# Reshaping a nanobody's grip on a DUF1488 domain

The target is a DUF1488 domain-containing protein from Shewanella, and the sequence shown may be only one domain of it. The binder is a nanobody of 120 residues. Both chains are numbered sequentially from their first residue.

Target sequence: MNQNLIFGDDVTALESAVRFSAQQQGQVIQCLISFSSLTKLSSLLVTVNNAVTVFEQIRFDIEELAEKAIKDELFEDDGSILL

Starting binder sequence: QVQLQESGGGLVQAGGSLRLSCAASGSISRFVKFDWDRQAPGKQRELVATILIGSRTNYADSVKGRFTISRDNAKNTVYLQMNSLKPEDTAVYYCNAIRLIKGGNLDEYWGQGTQVTVSS

In silico complex, binder last:
Amino acid sequence: MNQNLIFGDDVTALESAVRFSAQQQGQVIQCLISFSSLTKLSSLLVTVNNAVTVFEQIRFDIEELAEKAIKDELFEDDGSILL
Amino acid sequence: QVQLQESGGGLVQAGGSLRLSCAASGSISRFVKFDWDRQAPGKQRELVATILIGSRTNYADSVKGRFTISRDNAKNTVYLQMNSLKPEDTAVYYCNAIRLIKGGNLDEYWGQGTQVTVSS
């Protein structure tokens, strides 16, 4: 059912969020997860210095969260997913 | 508006079992994470168990192999099965849930807590 989503390795720390991408049947979906959301999910204080490390530690959980958002059609106006 | 209510706490002898319930007043299908936390007197709140919408679970080292978190979407309820209880498991247990909403916000909901007391 949700097995046509593929998550890329293009994980990039921005000023207050981590950017990553999902792909659904060739369509690229841009995703952001805020440092606040990362902190809530990981229970670790997230800053720009550790954001990618924390993302990688809980990547599977973040990907499940993104998949849920996509299934529930929580797209922003530009087609992106904010977490 | 979703409200969370814990139940199933009480007094139990060491080695015994309890099953905690966290009942939601609305559908839990929109929630992405449920936690059980606990807090003993004079100690910091501790994450005990986590279950995600896809049924993936995580546990604190102190409870692995003894506690099991599960959920029943049809009953809008999350459970914590606690086996082989020890006096150090004595605490108030809290249910916490996180709902993803549009705009990148995570809404957080807490129950009021249920007391678990394990006697020697």
């Amino acid at each position: 059912m949700n097995q046509n989503l593929i998550f890329g390795d293009d994980v990039t720390a921005l000023e207050s969020a981590v950017r990553f991408s999902a792909q659904q049947q060739g369509q690229v979906i841009q995703c952001l997860i805020s440092f606040s959301s990362l902190t809530k999910l990981s229970s670790l204080l997230v800053t720009v210095n550790n954001a990618v490390t924390v993302f990688e530690q809980i990547r599977f959980d973040i990907e499940e969260l993104a998949e849920k958002a996509i299934k529930d059609e929580l797209f922003e106006d530009d087609g992106s997913i904010l977490l | 508006q979703v409200q969370l209510q814990e139940s199933g706490g009480g007094l139990v002898q060491a080695g015994g079992s309890l099953r905690l319930s966290c009942a939601a007043s609305g559908s839990i299908s929109r929630f992405v994470k449920f936690d059980w936390d606990r807090q003993a007197p004079g100690k910091q709140r501790e994450l005990v168990a986590t279950i995600l919408i896809g049924s993936r679970t995580n546990y604190a080292d102190s409870v692995k192999g003894r506690f099991t978190i599960s959920r029943d979407n049809a009953k809008n309820t999350v459970y914590l099965q606690m086996n082989s209880l020890k006096p150090e498991d004595t605490a108030v247990y809290y249910c916490n849930a996180i709902r993803l909403i549009k705009g990148g916000n995570l809404d957080e909901y807490w129950g009021q807590g249920t007391q678990v007391t394990v006697s020697s």

The structures and the changes in binding described here are all computed; none has been measured.

## The site and the starting interface

The target offers a mixed surface. L65 and A69 on a helix, L74 in a loop and L83 on a strand form a greasy patch. Around it lie acidic residues (D61, E64, E76) and basic ones (K40, K68).

The binder uses all three CDRs. In CDR1, the backbone of S29 hydrogen-bonds to K68, V32 packs on L65, and the K33 side chain hydrogen-bonds to the backbone of K40 and L41. In CDR2, L52 packs on D61, I53 on K68, and R56 on F60 while forming a salt bridge with D61. In CDR3, L100 covers the greasy patch, the G103 backbone hydrogen-bonds to E76, and L106 packs on S37 and K40, with a backbone hydrogen bond to K40.

Each mutant is compared with the parent sequence, meaning the best design so far. At first that is the starting binder.

## R30→A/L100→T/G104→S

R30→A/L100→T/G104→S in the binder, when compared with the parent sequence, is predicted to produce looser binding. L100 had filled the greasy patch, while R30 only grazed K68 and G104 grazed S37, L82 and L83. The mutant has no reliably modelled interface, so its new contacts cannot be read. Threonine is smaller and more polar than leucine, which may cost packing on the patch, but the three mutations cannot be separated. The parent sequence stays.

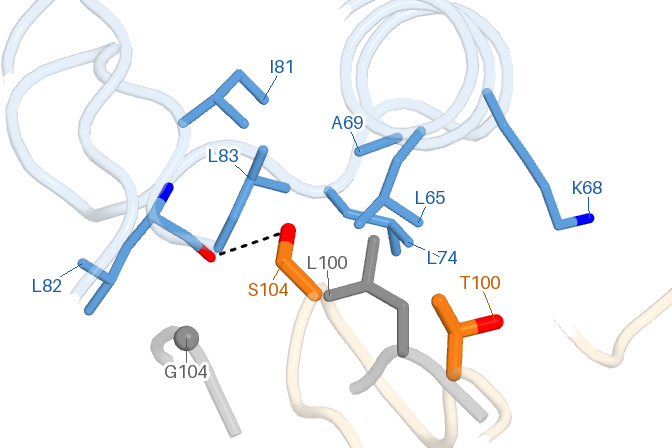
L100→T and G104→S near target residues L65, K68, A69, L74, I81, L82 and L83, with old side chains gray, new ones orange and target residues blue. Dashes in these pictures mark polar contacts in a single prediction; the text goes by what most predictions agree on, which may be fewer bonds.

## L52→N

Predicted consequence of L52→N: preserved binding, at about the parent's level. L52 packs on the target's D61; N52 hydrogen-bonds to it instead, and the binder's R56 gains a salt bridge with E64. Asparagine is polar enough to suit an acidic neighbor, which probably makes up for the lost packing. The mutation is not carried forward.

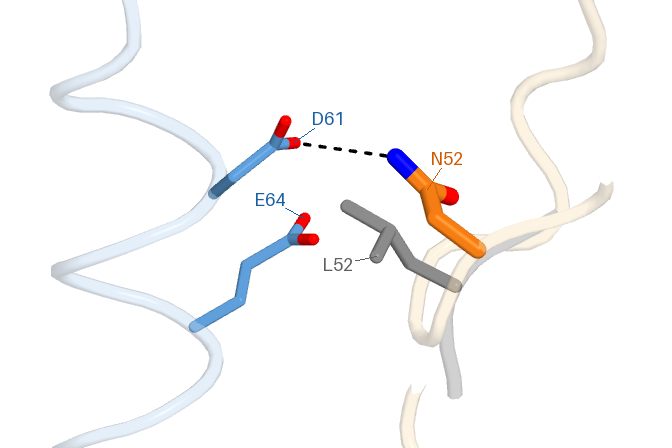
L52→N beside target residues D61 and E64.

## S29→L/L100→K/G104→K

The S29→L/L100→K/G104→K mutant is built from the parent sequence. Toward the target, it is predicted to be the weaker binder. S29 had supplied a backbone hydrogen bond to K68, L100 the packing on L65, A69, L74 and L83, and G104 only slight contact. The model cannot settle this mutant on the target. A charged lysine is a poor match for the greasy patch, a likely contributor, though the other two mutations may share the blame. The parent sequence stays.

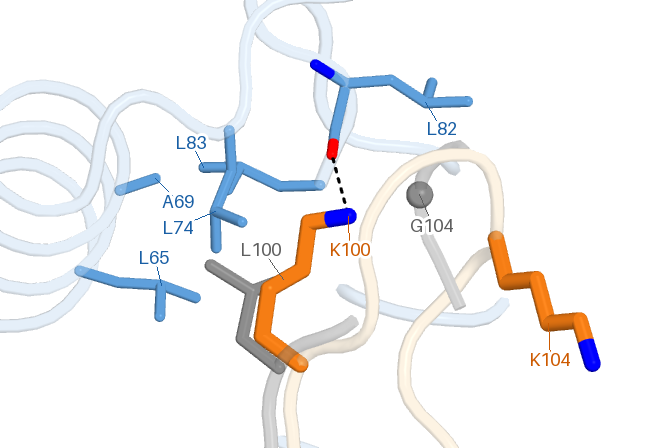
L100→K and G104→K near target residues L65, A69, L74, L82 and L83.

## G103→R

Within the binder, the G103→R change is not predicted to alter its affinity for the target noticeably. The backbone hydrogen bond from G103 to E76 disappears, and R103 only brushes E76 and L82, without the salt bridge one might expect beside an acid. Elsewhere, K33 packs on L41 and hydrogen-bonds to S43, while I53 shifts its packing from K68 to D61. These gains may offset the loss. The parent sequence is kept.

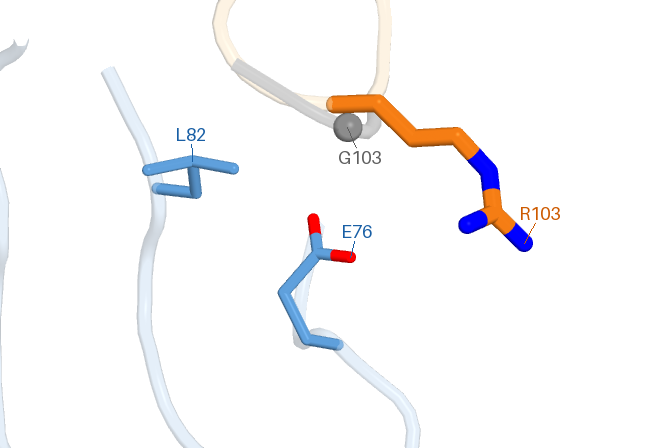
G103→R near target residues E76 and L82.

## G103→T

G103→T in the binder is predicted to bind about as well as the parent sequence. T103 also loses the backbone hydrogen bond to E76 and touches E76 and L82 only lightly. K33 again gains L41 and S43, and I53 adds packing on D61. As with arginine, the contacts gained elsewhere plausibly balance the one lost. The parent sequence is unchanged.

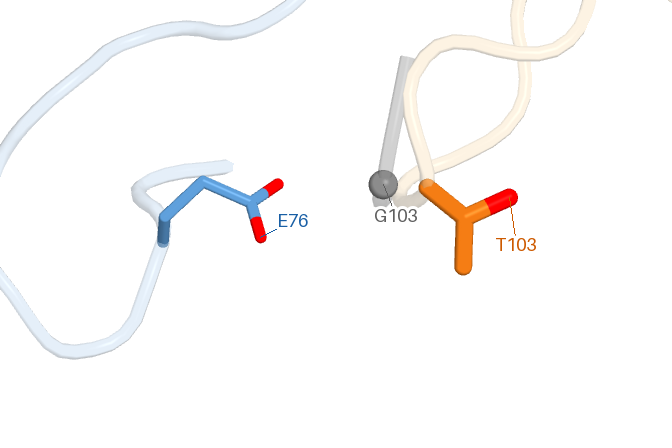
G103→T near target residue E76.

## L106→D

Predicted consequence of L106→D: weakened binding. L106 had packed on S37 and K40 and made a backbone hydrogen bond to K40. With aspartate there, the modelled complex loses its definition. This is a single mutation, so the loss traces to position 106. A short, charged side chain probably cannot replace leucine's packing, even with the opposite charge of K40 nearby. The parent sequence stays.

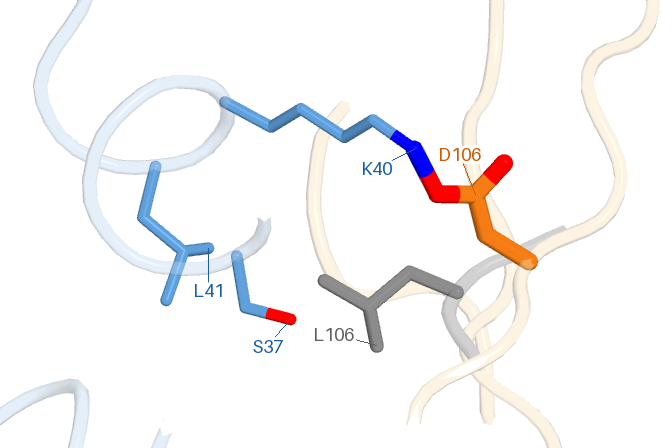
L106→D near target residues S37, K40 and L41.

## S29→A/G54→D/L100→Q

Built from the parent sequence, the S29→A/G54→D/L100→Q mutant is expected to be the weaker binder toward the target. It gives up L100's packing on the greasy patch, puts the S29 backbone bond to K68 at risk, and places an acid where G54 sat close to E64. No dependable interface emerges. Repulsion between D54 and the target's acids is one plausible cause, and polar Q100 on a greasy patch is another; nothing here isolates either. None of the three is kept.

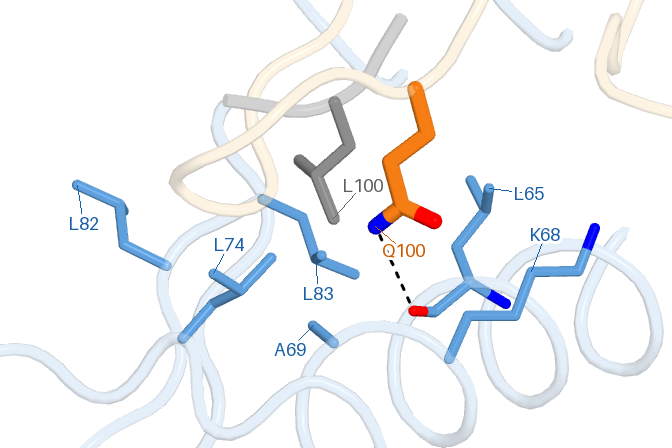
L100→Q near target residues L65, K68, A69, L74, L82 and L83.

## L52→R

Within the binder, the L52→R change is predicted to leave its affinity for the target about the same. R52 still packs on D61, adds a salt bridge with it, and hydrogen-bonds to the backbone of L41. I53 also packs on E64, and R56 forms a salt bridge with E64. The contacts look richer, and they do not explain why no gain is predicted. The parent sequence stays.

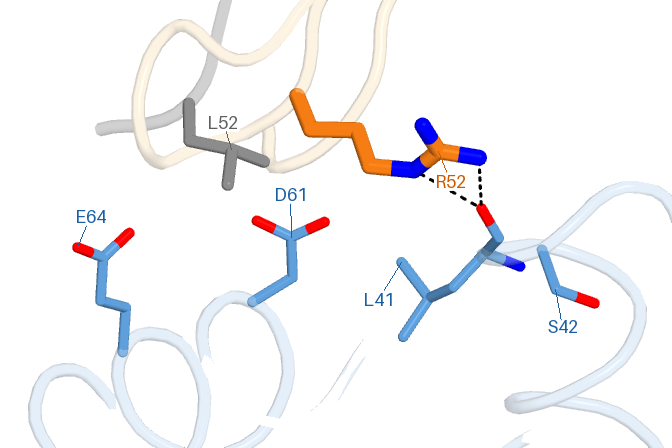
L52→R near target residues L41, S42, D61 and E64.

## K102→W

K102→W in the binder, when compared with the parent sequence, is predicted to produce equivalent binding. K102 had made only slight contact with L74, F75 and E76; W102 packs on L74. A large aromatic ring suits a leucine, but the contacts do not show why this brings no benefit. The mutation is not adopted.

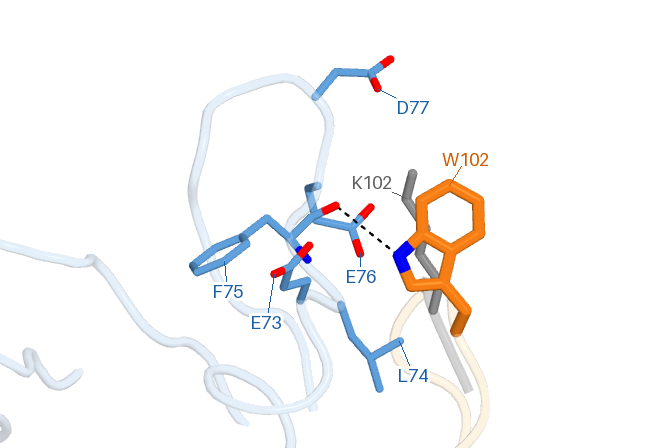
K102→W near target residues E73, L74, F75, E76 and D77.

## S55→G

Predicted consequence of S55→G: strengthened binding, by a plain margin. S55 had no steady contact with the target. In the mutant, the backbones of G55 and neighboring G54 both hydrogen-bond to D61, and the R56 side chain hydrogen-bonds to the backbone of Q57. The S29 backbone bond to K68 and I53's packing on K68 are lost. With no side chain at 55, the loop may approach D61 more easily. S55→G is carried forward into the new parent sequence.

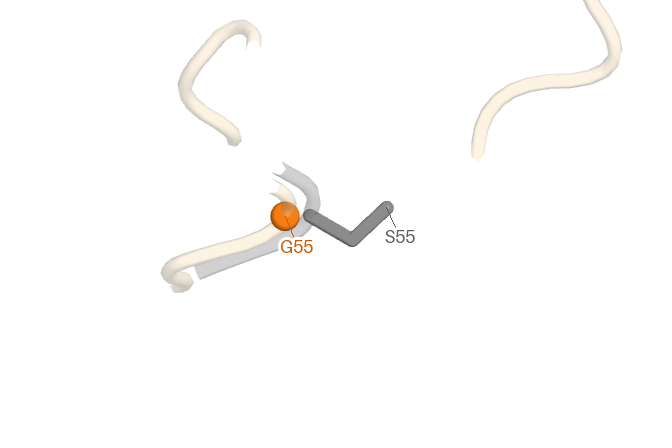
S55→G, with the old binder laid onto the new pose and no target residue close enough to be drawn.

## L106→Y

The L106→Y mutant is built from the new parent sequence. Toward the target, it is predicted to be the stronger binder, by a large margin. L106 packs on S37 and K40; Y106 keeps both and adds L83. K102 also packs on E76, while K33 loses its hydrogen bond to the K40 backbone. Tyrosine's larger aromatic side chain probably covers more of the surface than leucine can. L106→Y joins S55→G in the parent sequence.

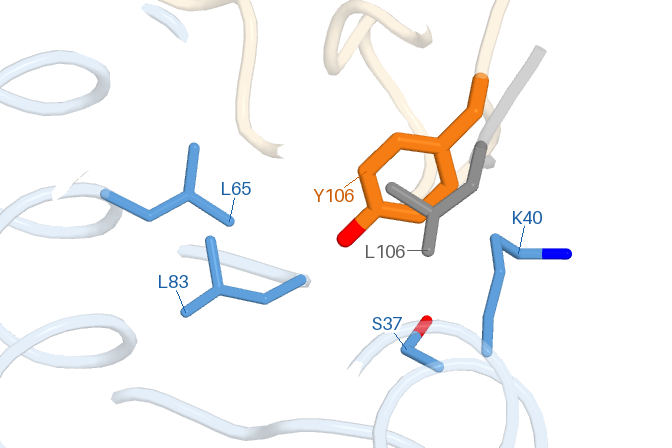
L106→Y near target residues S37, K40, L65 and L83.

## K33→R/R56→T/L100→Y

Within the binder, the K33→R/R56→T/L100→Y change is predicted to increase its affinity for the target, by a plain margin. K33 had only grazed K40; the R33 side chain hydrogen-bonds to the K40 backbone and to S43. R56 had reached the Q57 backbone and packed on I58; T56 instead hydrogen-bonds to D61 through both backbone and side chain. Y100 keeps L100's packing on L65, L74 and L83, adds A69 and L82, and hydrogen-bonds to the L82 backbone.

Nearby, G103 pairs backbone to backbone with L82, and Y106 hydrogen-bonds to S37. R30's packing on D72 and K102's on E76 are lost. Tyrosine combines a broad ring with a polar hydroxyl, which fits a greasy patch edged by exposed backbone, but the gain belongs to the trio. All three mutations enter the parent sequence.

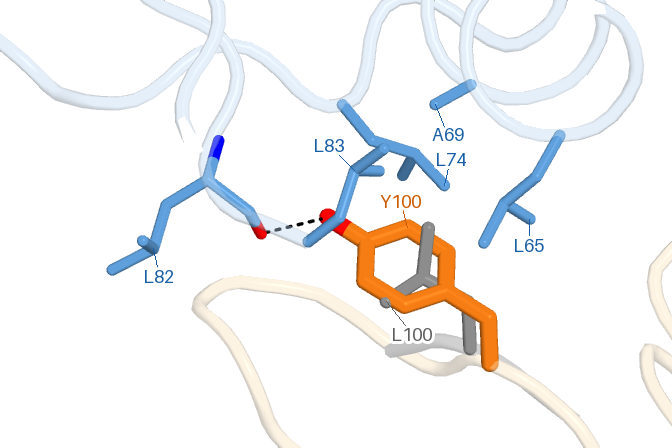
L100→Y near target residues L65, A69, L74, L82 and L83.

## G54→A/Y100→R/Y106→F

G54→A/Y100→R/Y106→F in the binder is predicted to produce much looser binding than the parent sequence. A54 keeps the backbone bond to D61 and adds packing on F60 and D61. R100 keeps L65, L83 and the bond to the L82 backbone but loses packing on A69, L74 and L82. F106 loses the hydrogen bond to S37 and the packing on L83. R30 also moves close to K68, a like charge. A charged side chain on the greasy patch is a likely part of the problem, though the mutations came together. The parent sequence stays.

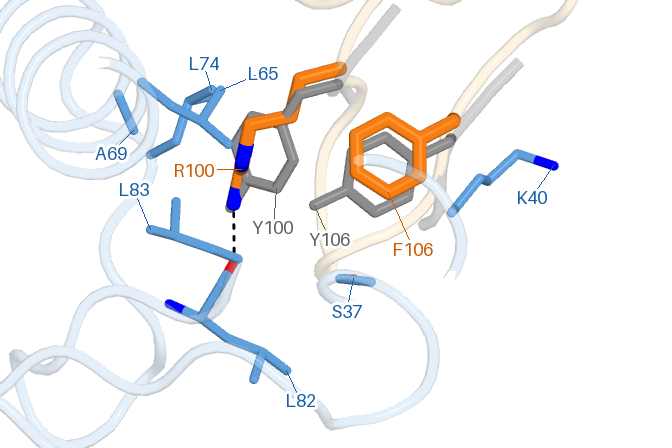
Y100→R and Y106→F near target residues S37, K40, L65, A69, L74, L82 and L83.

## T56→W

Predicted consequence of T56→W: preserved binding. W56 keeps the backbone hydrogen bond to D61, loses the side-chain one, and packs on I58. R33 gains a bond to the L41 backbone as L52 stops packing on L41. Tryptophan's greasy contact with I58 may compensate for the lost polar one. The parent sequence keeps T56.

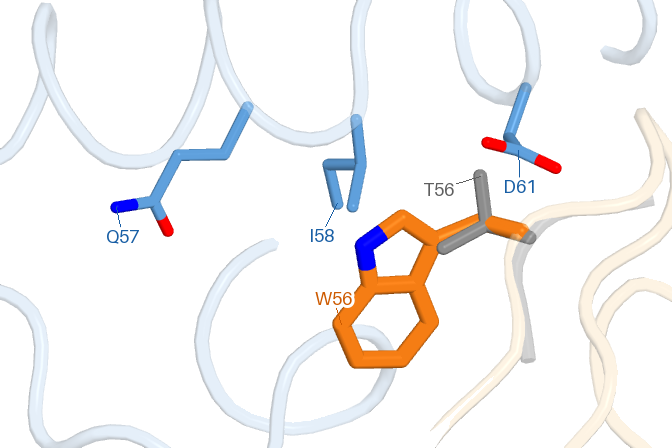
T56→W near target residues Q57, I58 and D61.

## G54→A/G55→N/Y100→H

Built from the parent sequence, the G54→A/G55→N/Y100→H mutant is predicted to be neither stronger nor weaker toward the target. A54 again adds packing on F60 and D61, and both loop positions keep their backbone bonds to D61. H100 retains L65, L83 and the bond to the L82 backbone but gives up A69, L74 and L82. Around them, contacts are traded: I53 gains a backbone bond to D61 as T56 loses its own, and K102 swaps L74 for E76. Histidine is aromatic and polar, so it may preserve enough of tyrosine's role. The parent sequence is unchanged.

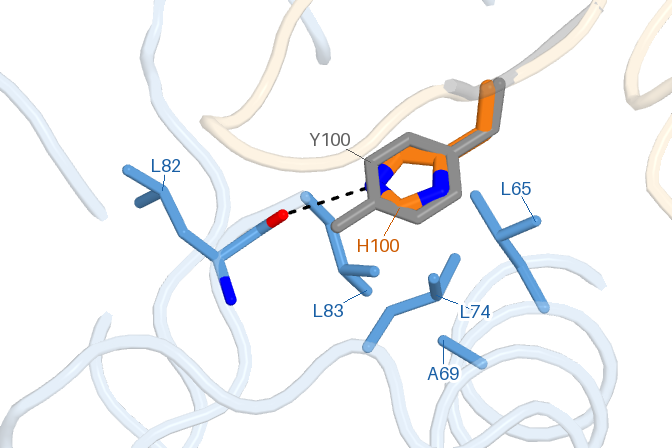
Y100→H near target residues L65, A69, L74, L82 and L83.

## R33→N/Y100→F/K102→I

Within the binder, the R33→N/Y100→F/K102→I change is predicted to decrease its affinity for the target by a large margin. N33 makes no steady contact, losing the bonds to S43 and the K40 backbone. F100 still packs on L65, A69, L74 and L83 but loses L82, including the hydrogen bond to its backbone. I102 stays on L74 without K102's bond to the F75 backbone. G103's backbone pairing with L82 goes too. The shared theme is lost polar contact, the likely cause, though no single mutation can be singled out. The parent sequence stays.

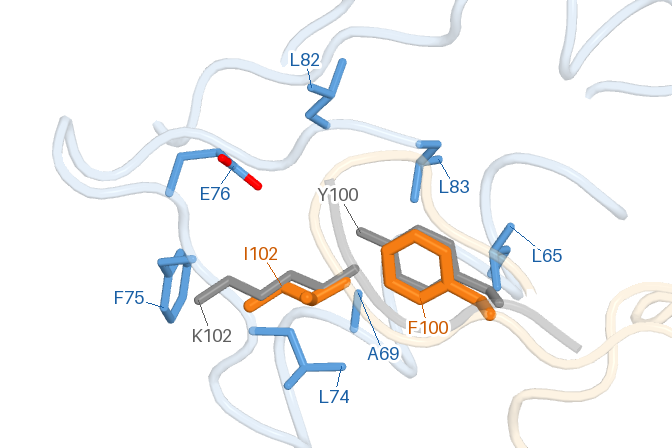
Y100→F and K102→I near target residues L65, A69, L74, F75, E76, L82 and L83.

## G54→P/Y100→P/G103→T

G54→P/Y100→P/G103→T in the binder, when compared with the parent sequence, is predicted to produce far looser binding. The parent has G54 bonded to D61 through its backbone, Y100 spread over the greasy patch, and G103 bonded through its backbone to E76 and L82. The mutant's placement on the target is too uncertain to read. Proline lacks tyrosine's aromatic ring and stiffens the backbone, so either proline could be harmful; the separate effects are unknown. The parent sequence stands.

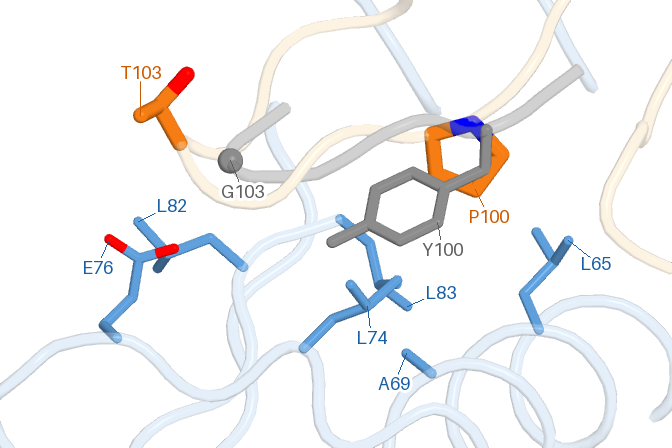
Y100→P and G103→T near target residues L65, A69, L74, E76, L82 and L83.

## The best design

The overall best carries K33→R, S55→G, R56→T, L100→Y and L106→Y, and is predicted to bind far better than the starting binder.

Final binder sequence: QVQLQESGGGLVQAGGSLRLSCAASGSISRFVRFDWDRQAPGKQRELVATILIGGTTNYADSVKGRFTISRDNAKNTVYLQMNSLKPEDTAVYYCNAIRYIKGGNYDEYWGQGTQVTVSS

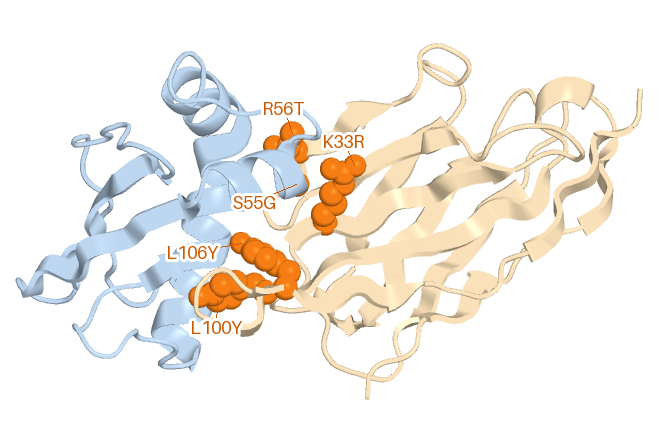
The whole final complex, with the target pale blue, the binder pale orange and the side chains that differ from the start shown as orange spheres.

## What this target wants from a binder

The predictions favor a broad aromatic residue with a polar group at binder position 100, over L65, A69, L74, L82 and L83. Tyrosine is the best found and histidine is tolerated. Threonine, lysine, glutamine, arginine, phenylalanine and proline all appear in weaker mutants, but always alongside other mutations, so their individual costs remain uncertain.

Position 106 gives the clearest lesson. Tyrosine, tested alone, is strongly favored over leucine, and aspartate, also alone, is disfavored. Phenylalanine loses the contact with S37, but only in a mixed mutant.

The CDR2 loop should stay close to D61. Glycine at 55 helps by itself, and backbone bonds from 54 and 55 recur in the better designs. Alanine at 54 appears tolerable; aspartate and proline there are best avoided, with the doubt that each came in a trio. Position 56 accepts threonine or tryptophan, and position 52 tolerated asparagine and arginine in the starting binder.

At position 33, a long basic side chain that reaches S43 and the K40 backbone looks preferable to a short one, though neither arginine nor asparagine was tested alone. Glycine at 103 was replaceable in the starting binder, but it makes more backbone contacts in the final design, so keeping it is the cautious choice. Above all, the predictions advise against placing charge on the greasy patch or giving up the polar contacts around its edge.